The starting design is a 71-residue minibinder that rests its second and third helices against a Streptomyces anti-sigma factor antagonist.

Target sequence: MPETTHTWPTPCSPARRVGGTTVLELRGEIDIRTAPFVAARLDALTSCPRPDLVLDLRGTTFIDCAGIGVLCRARNRVLARHGRLRLVSTDPRFPRILRAVHLADVFDVWTRLPETATGPVAVAG

Starting binder sequence: SDDDKRFLEYLKRLFELYKEKGKLSSEDVEYLQRIIDNAEDVLDNGDDAEERRRVKIYAMSVLRELVDDDN

Co-folded model of the target and the binder:
């Protein structure tokens, strides 16, 4: 069954698991029109105990107030379940946006995938 | 609403002023234009009063942040 981003007007790729870590790649605009879809995906991915989630934002081109709200909701859900949320962004504007909305110290922002999200390839023998 | 229209006019006027003063890089001008367009869309089409309030605060906060860093 094909899994493609061009089939749906969605900003998300299918989530993947690397060990106990779930990686969700977001692409394009995360805004008022796409935020409900992203929120639904994140709600599902943060419903387990101790969710360990990496949101890869490197493919995003724009985020609005609704998009920030989606990130805050996911963080709150993760914290309530004693999990971990890490964001990956290489856009120097993203930390400035977080500062503008008083969230500079709220998110764990990385410039590359954490090693737990790159996972060693299991090699037999 | 009339308040939303006045807000948009004010936001756009500030944006034009800071562009004219050279307070914004060309990349920041492009991004702020998208922020303003997004805010206008939400205010024109949004049903939720809190959402409309949050988008206004967000747009102004980002504008001020990007200008401040260029000073």
């Amino acid at each position: 069954m094909p899994e493609t981003t061009h089939t749906w007007p969605t900003p998300c790729s299918p989530a993947r698991r690397v060990g106990g870590t779930t990686v969700l790649e977001l692409r394009g605009e995360i805004d008022i029109r796409t935020a409900p879809f992203v929120a639904a995906r994140l709600d599902a991915l943060t419903s387990c105990p101790r969710p360990d989630l990496v949101l890869d934002l490197r493919g995003t081109t724009f985020i609005d107030c609704a998009g920030i709200g989606v990130l805050c909701r996911a963080r709150n859900r993760v914290l309530a379940r004693h999990g971990r949320l890490r964001l990956v962004s290489t856009d120097p504007r993203f930390p400035r946006i977080l500062r503008a909305v008083h969230l500079a110290d709220v998110f764990d922002v990385w410039t590359r995938l954490p090693e737990t999200a790159t996972g060693p390839v299991a090699v037999a023998g | 609403s009339d308040d939303d229209k006045r807000f948009l006019e004010y936001l756009k006027r500030l944006f034009e002023l800071y562009k004219e003063k050279g307070k914004l890089s060309s990349e920041d001008v492009e991004y702020l234009q998208r922020i303003i367009d997004n805010a206008e869309d939400v205010l024109d089409n949004g049903d939720d009063a809190e959402e409309r309030r949050r988008v206004k605060i967000y747009a102004m906060s980002v504008l001020r942040e990007l200008v401040d860093d260029d000073n």

From the binder's second helix, Y31, R34, I35 and N38 gather around the target's F62, while V42 reaches target I32. On the third helix, binder Y58 lies against a largely nonpolar patch that includes target C65, I97 and V101. The binder's acidic D28, E65 and D69 pair with the target's R93, R99 and R96, respectively.

Nothing here is measured: both the structures and the outcomes are computed predictions. Each candidate is made from, and compared with, the best design so far, called the template.

How does G46Y fare against the starting design? It is predicted to fare better. The binder's loop glycine has no lasting contact with the target, whereas tyrosine leans on target I32. Covering that hydrophobic side chain with a ring probably explains the gain, and Y46 enters the template.

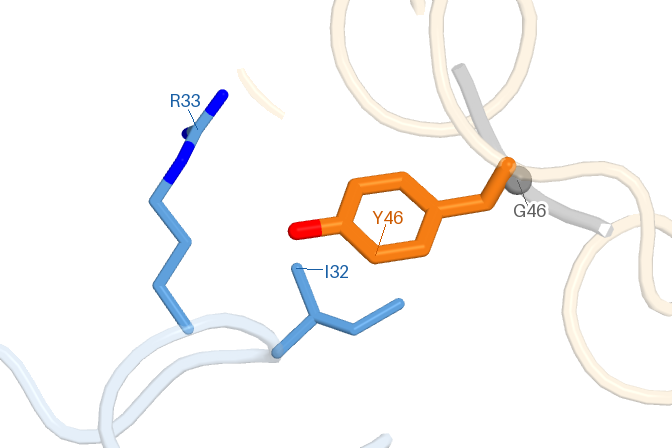
G46Y beside target I32 and R33, with the old residue in gray, the new in orange and the target's residues in blue. The close-ups each come from a single predicted structure, whose polar contacts are dashed; the text counts only contacts that most of the models share.

Does Y58F lose affinity for the target? No, predicted affinity is about the same. Removing the hydroxyl costs a hydrogen bond to the backbone of target I63, and contact with I68 goes too, but the ring still meets target D64, C65, I97 and V101. The ring seems to matter more than its hydroxyl. The template keeps Y58.

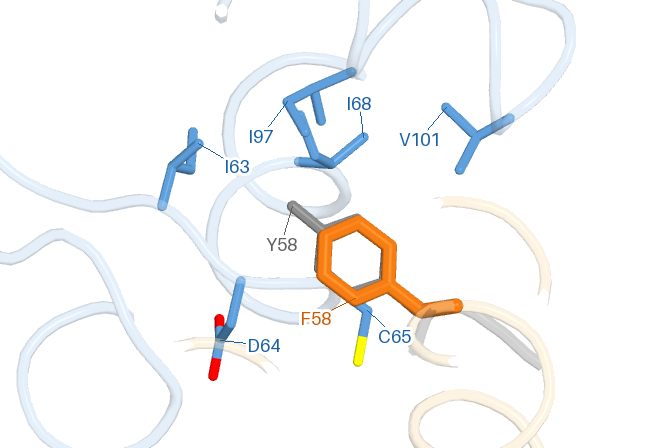
Y58F among target I63, D64, C65, I68, I97 and V101.

Is binding enhanced by S61A+E65Q? Yes, modelled binding is enhanced. Alanine touches target A100 as serine did, and may suit that small nonpolar neighbor better. Glutamine stays against target R99 and A100 but gives up the R96 contact and the salt bridge to R99, which binder D69 takes over. Binder E51 also reaches target I32. Neither replacement can be credited alone, and both are carried forward.

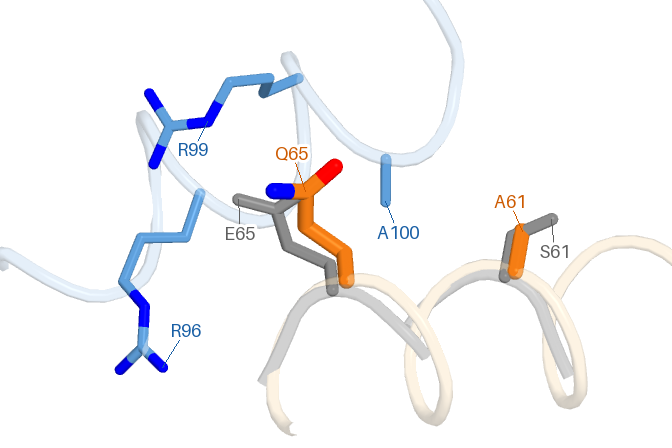
S61A+E65Q with target R96, R99 and A100.

Does Y46M bind more tightly than the template? No, it is predicted to bind less tightly. Both side chains touch target I32, so the contacts alone don't explain the loss. Perhaps a flat, rigid ring covers the isoleucine better than a flexible chain does.

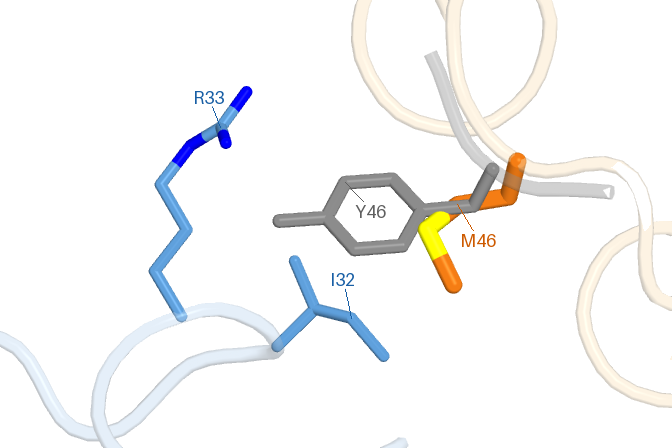
Y46M next to target I32 and R33.

Is binding worse or better with D28E? Worse, according to the prediction. In the template this second-helix aspartate now pairs with target R96, and glutamate makes the same salt bridge. With charge and partner unchanged, the cause is unclear, though the longer side chain may be costlier to hold in place.

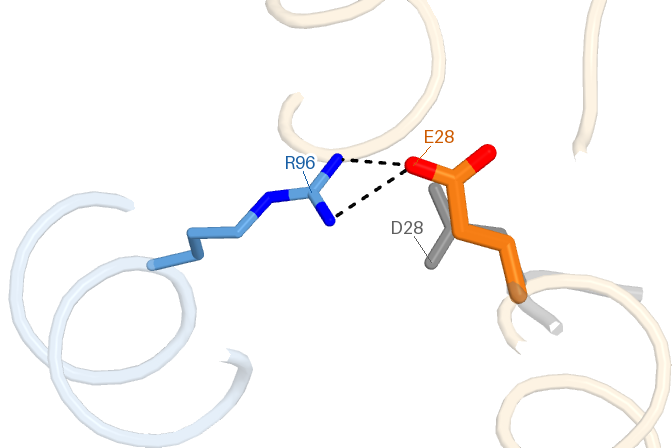
D28E and target R96.

Would Y58W+Q65L hurt the binder's grip? Yes, computed binding is far weaker. Tryptophan keeps the tyrosine's neighbors and adds target I68, but the hydrogen bonds from binder positions 58 and 31 to the target's I63 backbone both vanish. Leucine trades target R99 for R96 while staying on A100. The bulky ring may unsettle the central fit, although the leucine could share the blame.

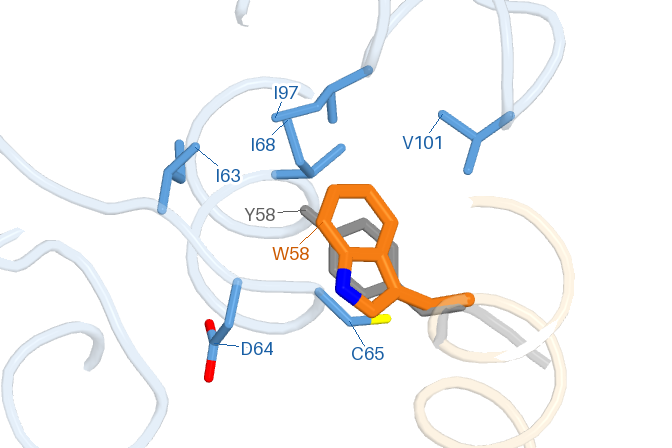
Y58W surrounded by target I63, D64, C65, I68, I97 and V101.

How does D41L+Q65N compare with the template? This candidate is predicted to fare worse. On the second helix, leucine gives up the aspartate's salt bridge to target R33 and only grazes I32. On the third, asparagine touches target R96 in place of R99. Binder D28 gains a bridge to target R93, apparently too little to compensate.

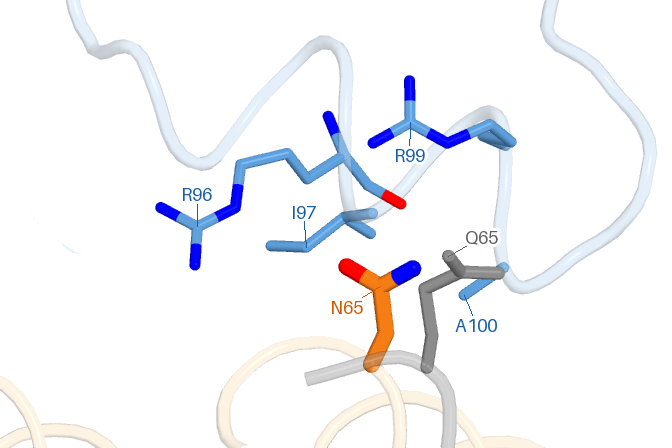
Q65N near target R96, I97, R99 and A100.

Does N45Q+Y58F lose affinity? Yes, predicted affinity drops. The asparagine's faint touch on target R33 disappears with glutamine, as does binder D41's salt bridge to that arginine. Phenylalanine again lacks the hydrogen bond to target I63. Since Y58F alone makes little difference on an earlier template, N45Q is the likelier cause.

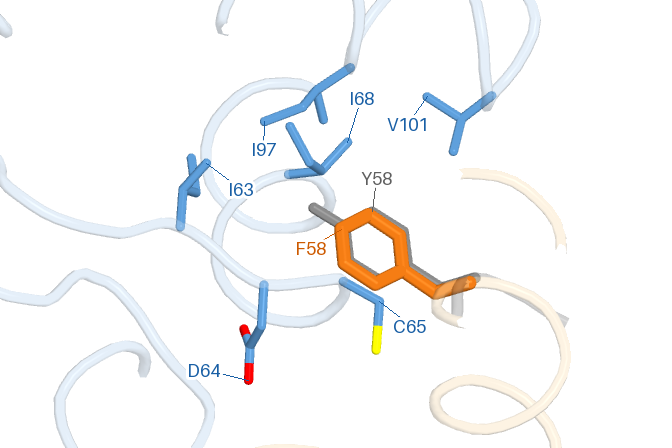
Y58F with target I63, D64, C65, I68, I97 and V101.

Does N38K+V42L enhance binding? No, modelled binding is diminished. Lysine forms salt bridges with target E29 and D31 and stays beside F62, but abandons the asparagine's contact and hydrogen bond with target D64. Leucine touches target I32 just as valine did. The new charge pairs may be worth less than a well-placed hydrogen bond, or the larger leucine may fit poorly.

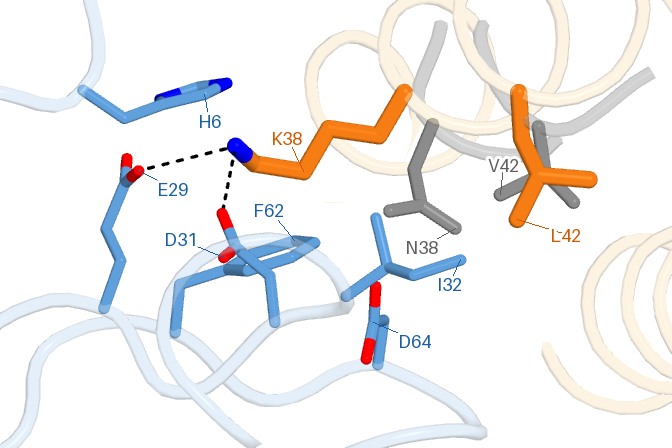
N38K+V42L facing target E29, D31, I32, F62 and D64.

Does the A61P candidate bind more tightly? No, it is predicted to bind far less tightly. Alanine sits against target A100, but with proline no reliable bound arrangement emerges. Proline lacks the backbone hydrogen that a helix relies on, so it probably distorts the binder's third helix.

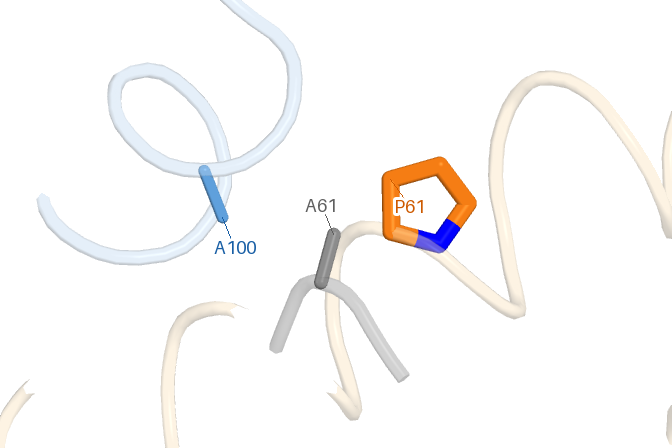
A61P opposite target A100.

Is binding worse or better with L66D+D69E? It is computed to be worse. Aspartate turns the leucine's contact with target R96 into a salt bridge. Meanwhile, glutamate at 69 bridges only to target R99, letting go of R96, and binder D70 loses its own R96 bridge. Crowding acids here seems to reshuffle charge pairs while sacrificing nonpolar surface.

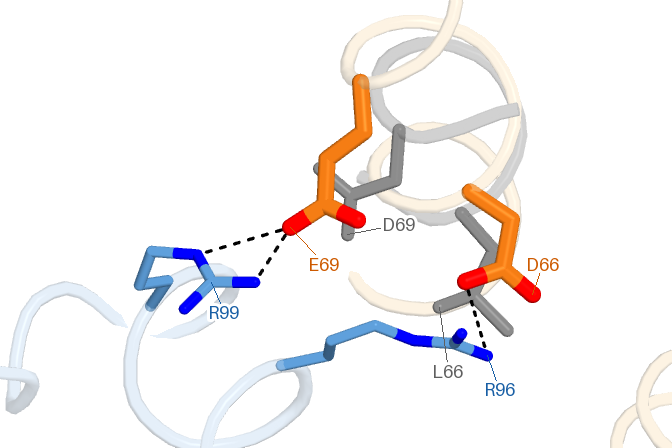
L66D+D69E alongside target R96 and R99.

Would D41Y+L66F hurt the binder's grip? No, it is expected to improve it. Tyrosine exchanges the salt bridge to target R33 for close contact with both I32 and R33, while binder E51 leaves I32. Phenylalanine spreads across target R93, R96 and I97, where leucine touched only R96. Aromatic rings can lie well against both isoleucine and arginine, so either replacement or both could be helping. Both join the template.

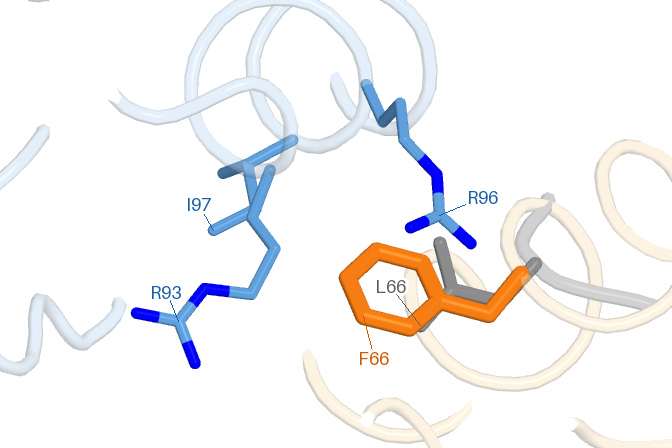
L66F against target R93, R96 and I97.

How does Y58M fare against this new template? It is predicted to fare worse. Methionine holds on to target D64, C65 and V101 but loses I68, I97 and the I63 hydrogen bond, although binder V55 now reaches target C65. Because phenylalanine does without that bond at little cost, the missing ring and its contact with target I97 look more important.

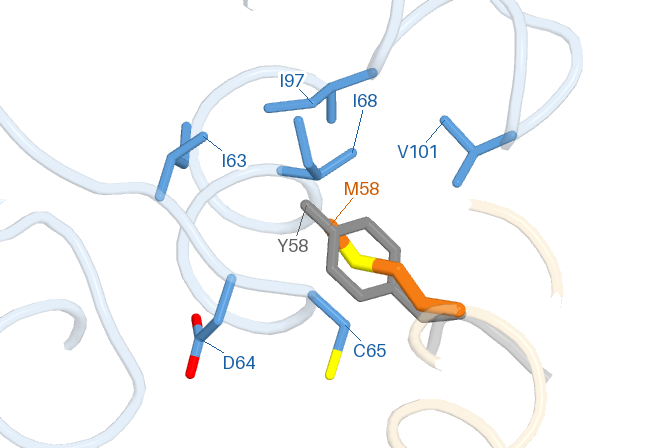
Y58M amid target I63, D64, C65, I68, I97 and V101.

Does D28N+F66L cost affinity? Yes, computed affinity falls. Neutral asparagine loses the salt bridge to target R96 and merely brushes R93. Leucine retains target R93 but not R96 or I97, and binder D70's bridge to R96 also goes. New contacts from binder V55 and Q65 apparently fail to offset the lost charge, the lost ring or both.

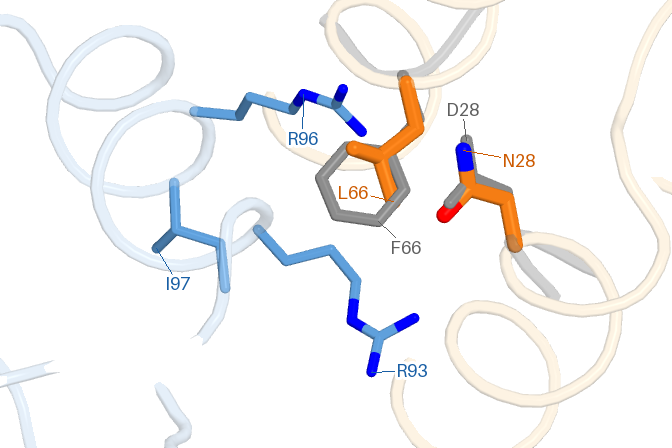
D28N+F66L with target R93, R96 and I97.

Is binding enhanced by F66W+D69N? No, it is diminished in the prediction. Tryptophan meets the same target residues as phenylalanine, while asparagine still touches target R96 but forfeits the salt bridges to R96 and R99. Binder Y31 also loses its hydrogen bond to target I63. The missing charge is a plausible cause, as is a shift forced by the larger ring.

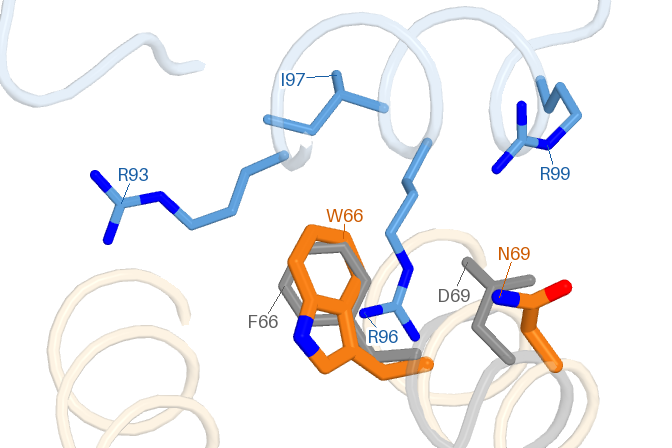
F66W+D69N beside target R93, R96, I97 and R99.

Does A61M+D70E bind more tightly than the template? No, it is modelled to bind about as tightly. Methionine extends beyond target A100 to V101, while glutamate reduces the salt bridge with target R96 to a glancing contact. A gain and a loss may cancel, or neither may matter much. The template stays as it is.

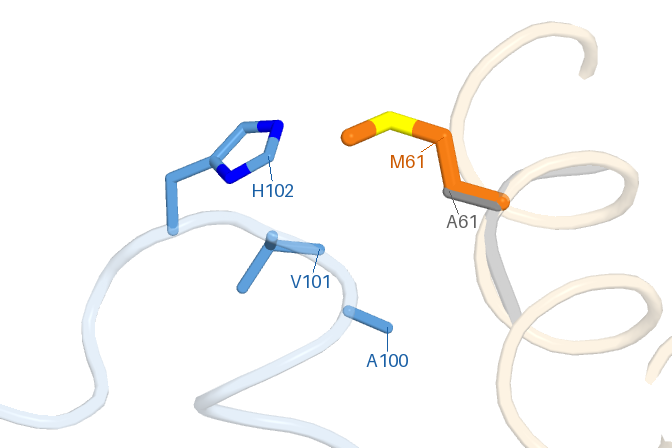
A61M near target A100, V101 and H102.

Is binding worse or better with Y31F+I35V? Neither, as predicted binding is essentially unchanged. Phenylalanine drops the hydrogen bond to the target's I63 backbone yet remains against target F62, R93 and I97, and the smaller valine still reaches F62. Preserving the nonpolar contacts appears to be enough. Neither replacement is adopted.

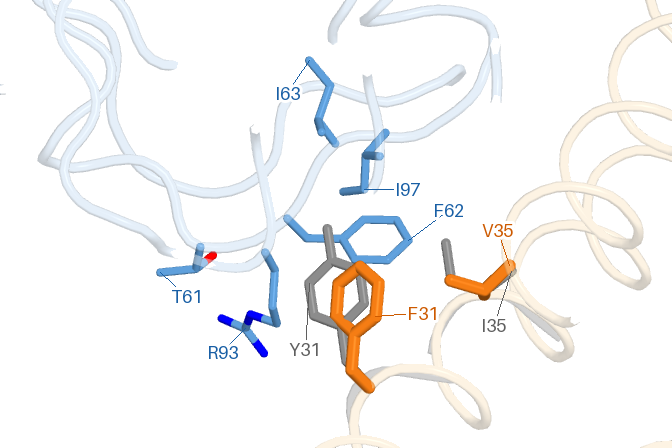
Y31F+I35V with target T61, F62, I63, R93 and I97.

The best design overall carries D41Y+G46Y+S61A+E65Q+L66F. It is predicted to bind far better than the starting design, and its interface is modelled with confidence.

Final binder sequence: SDDDKRFLEYLKRLFELYKEKGKLSSEDVEYLQRIIDNAEYVLDNYDDAEERRRVKIYAMAVLRQFVDDDN

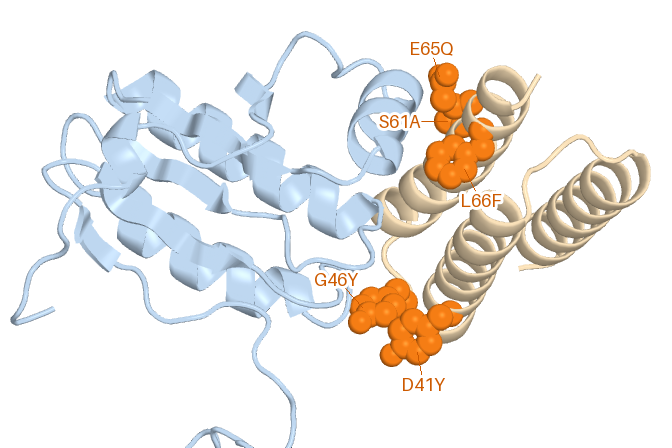
The whole final complex, with the target in pale blue, the binder in pale orange and the side chains that differ from the start as orange spheres.

What does this target want from a binder? The predictions favor a nonpolar, aromatic center, with binder Y31 and I35 around target F62 and binder Y58 on the patch formed by target C65, I97 and V101. Phenylalanine can stand in for either tyrosine. Nearby, the best design keeps binder R34 paired with target E29 and binder N38 hydrogen bonded to target D64.

They also favor rings on either side of that center. Binder Y46 on target I32 has the most direct support, while Y41 on target I32 and R33 and F66 on target R93, R96 and I97 are supported as a pair. The same holds for binder A61 and Q65 beside target A100, though position 61 seems to have room for methionine. The target's R96 and R99 appear well served by aspartates at binder positions 28 and 69, with D70 alongside.

The predictions argue against proline at binder position 61, methionine in place of the rings at 46 or 58, and glutamate at 28. With less certainty, because these come with other replacements, they also discourage tryptophan at 58 or 66, lysine at 38, glutamine at 45, an extra acid at 66, and neutralizing D28 or D69.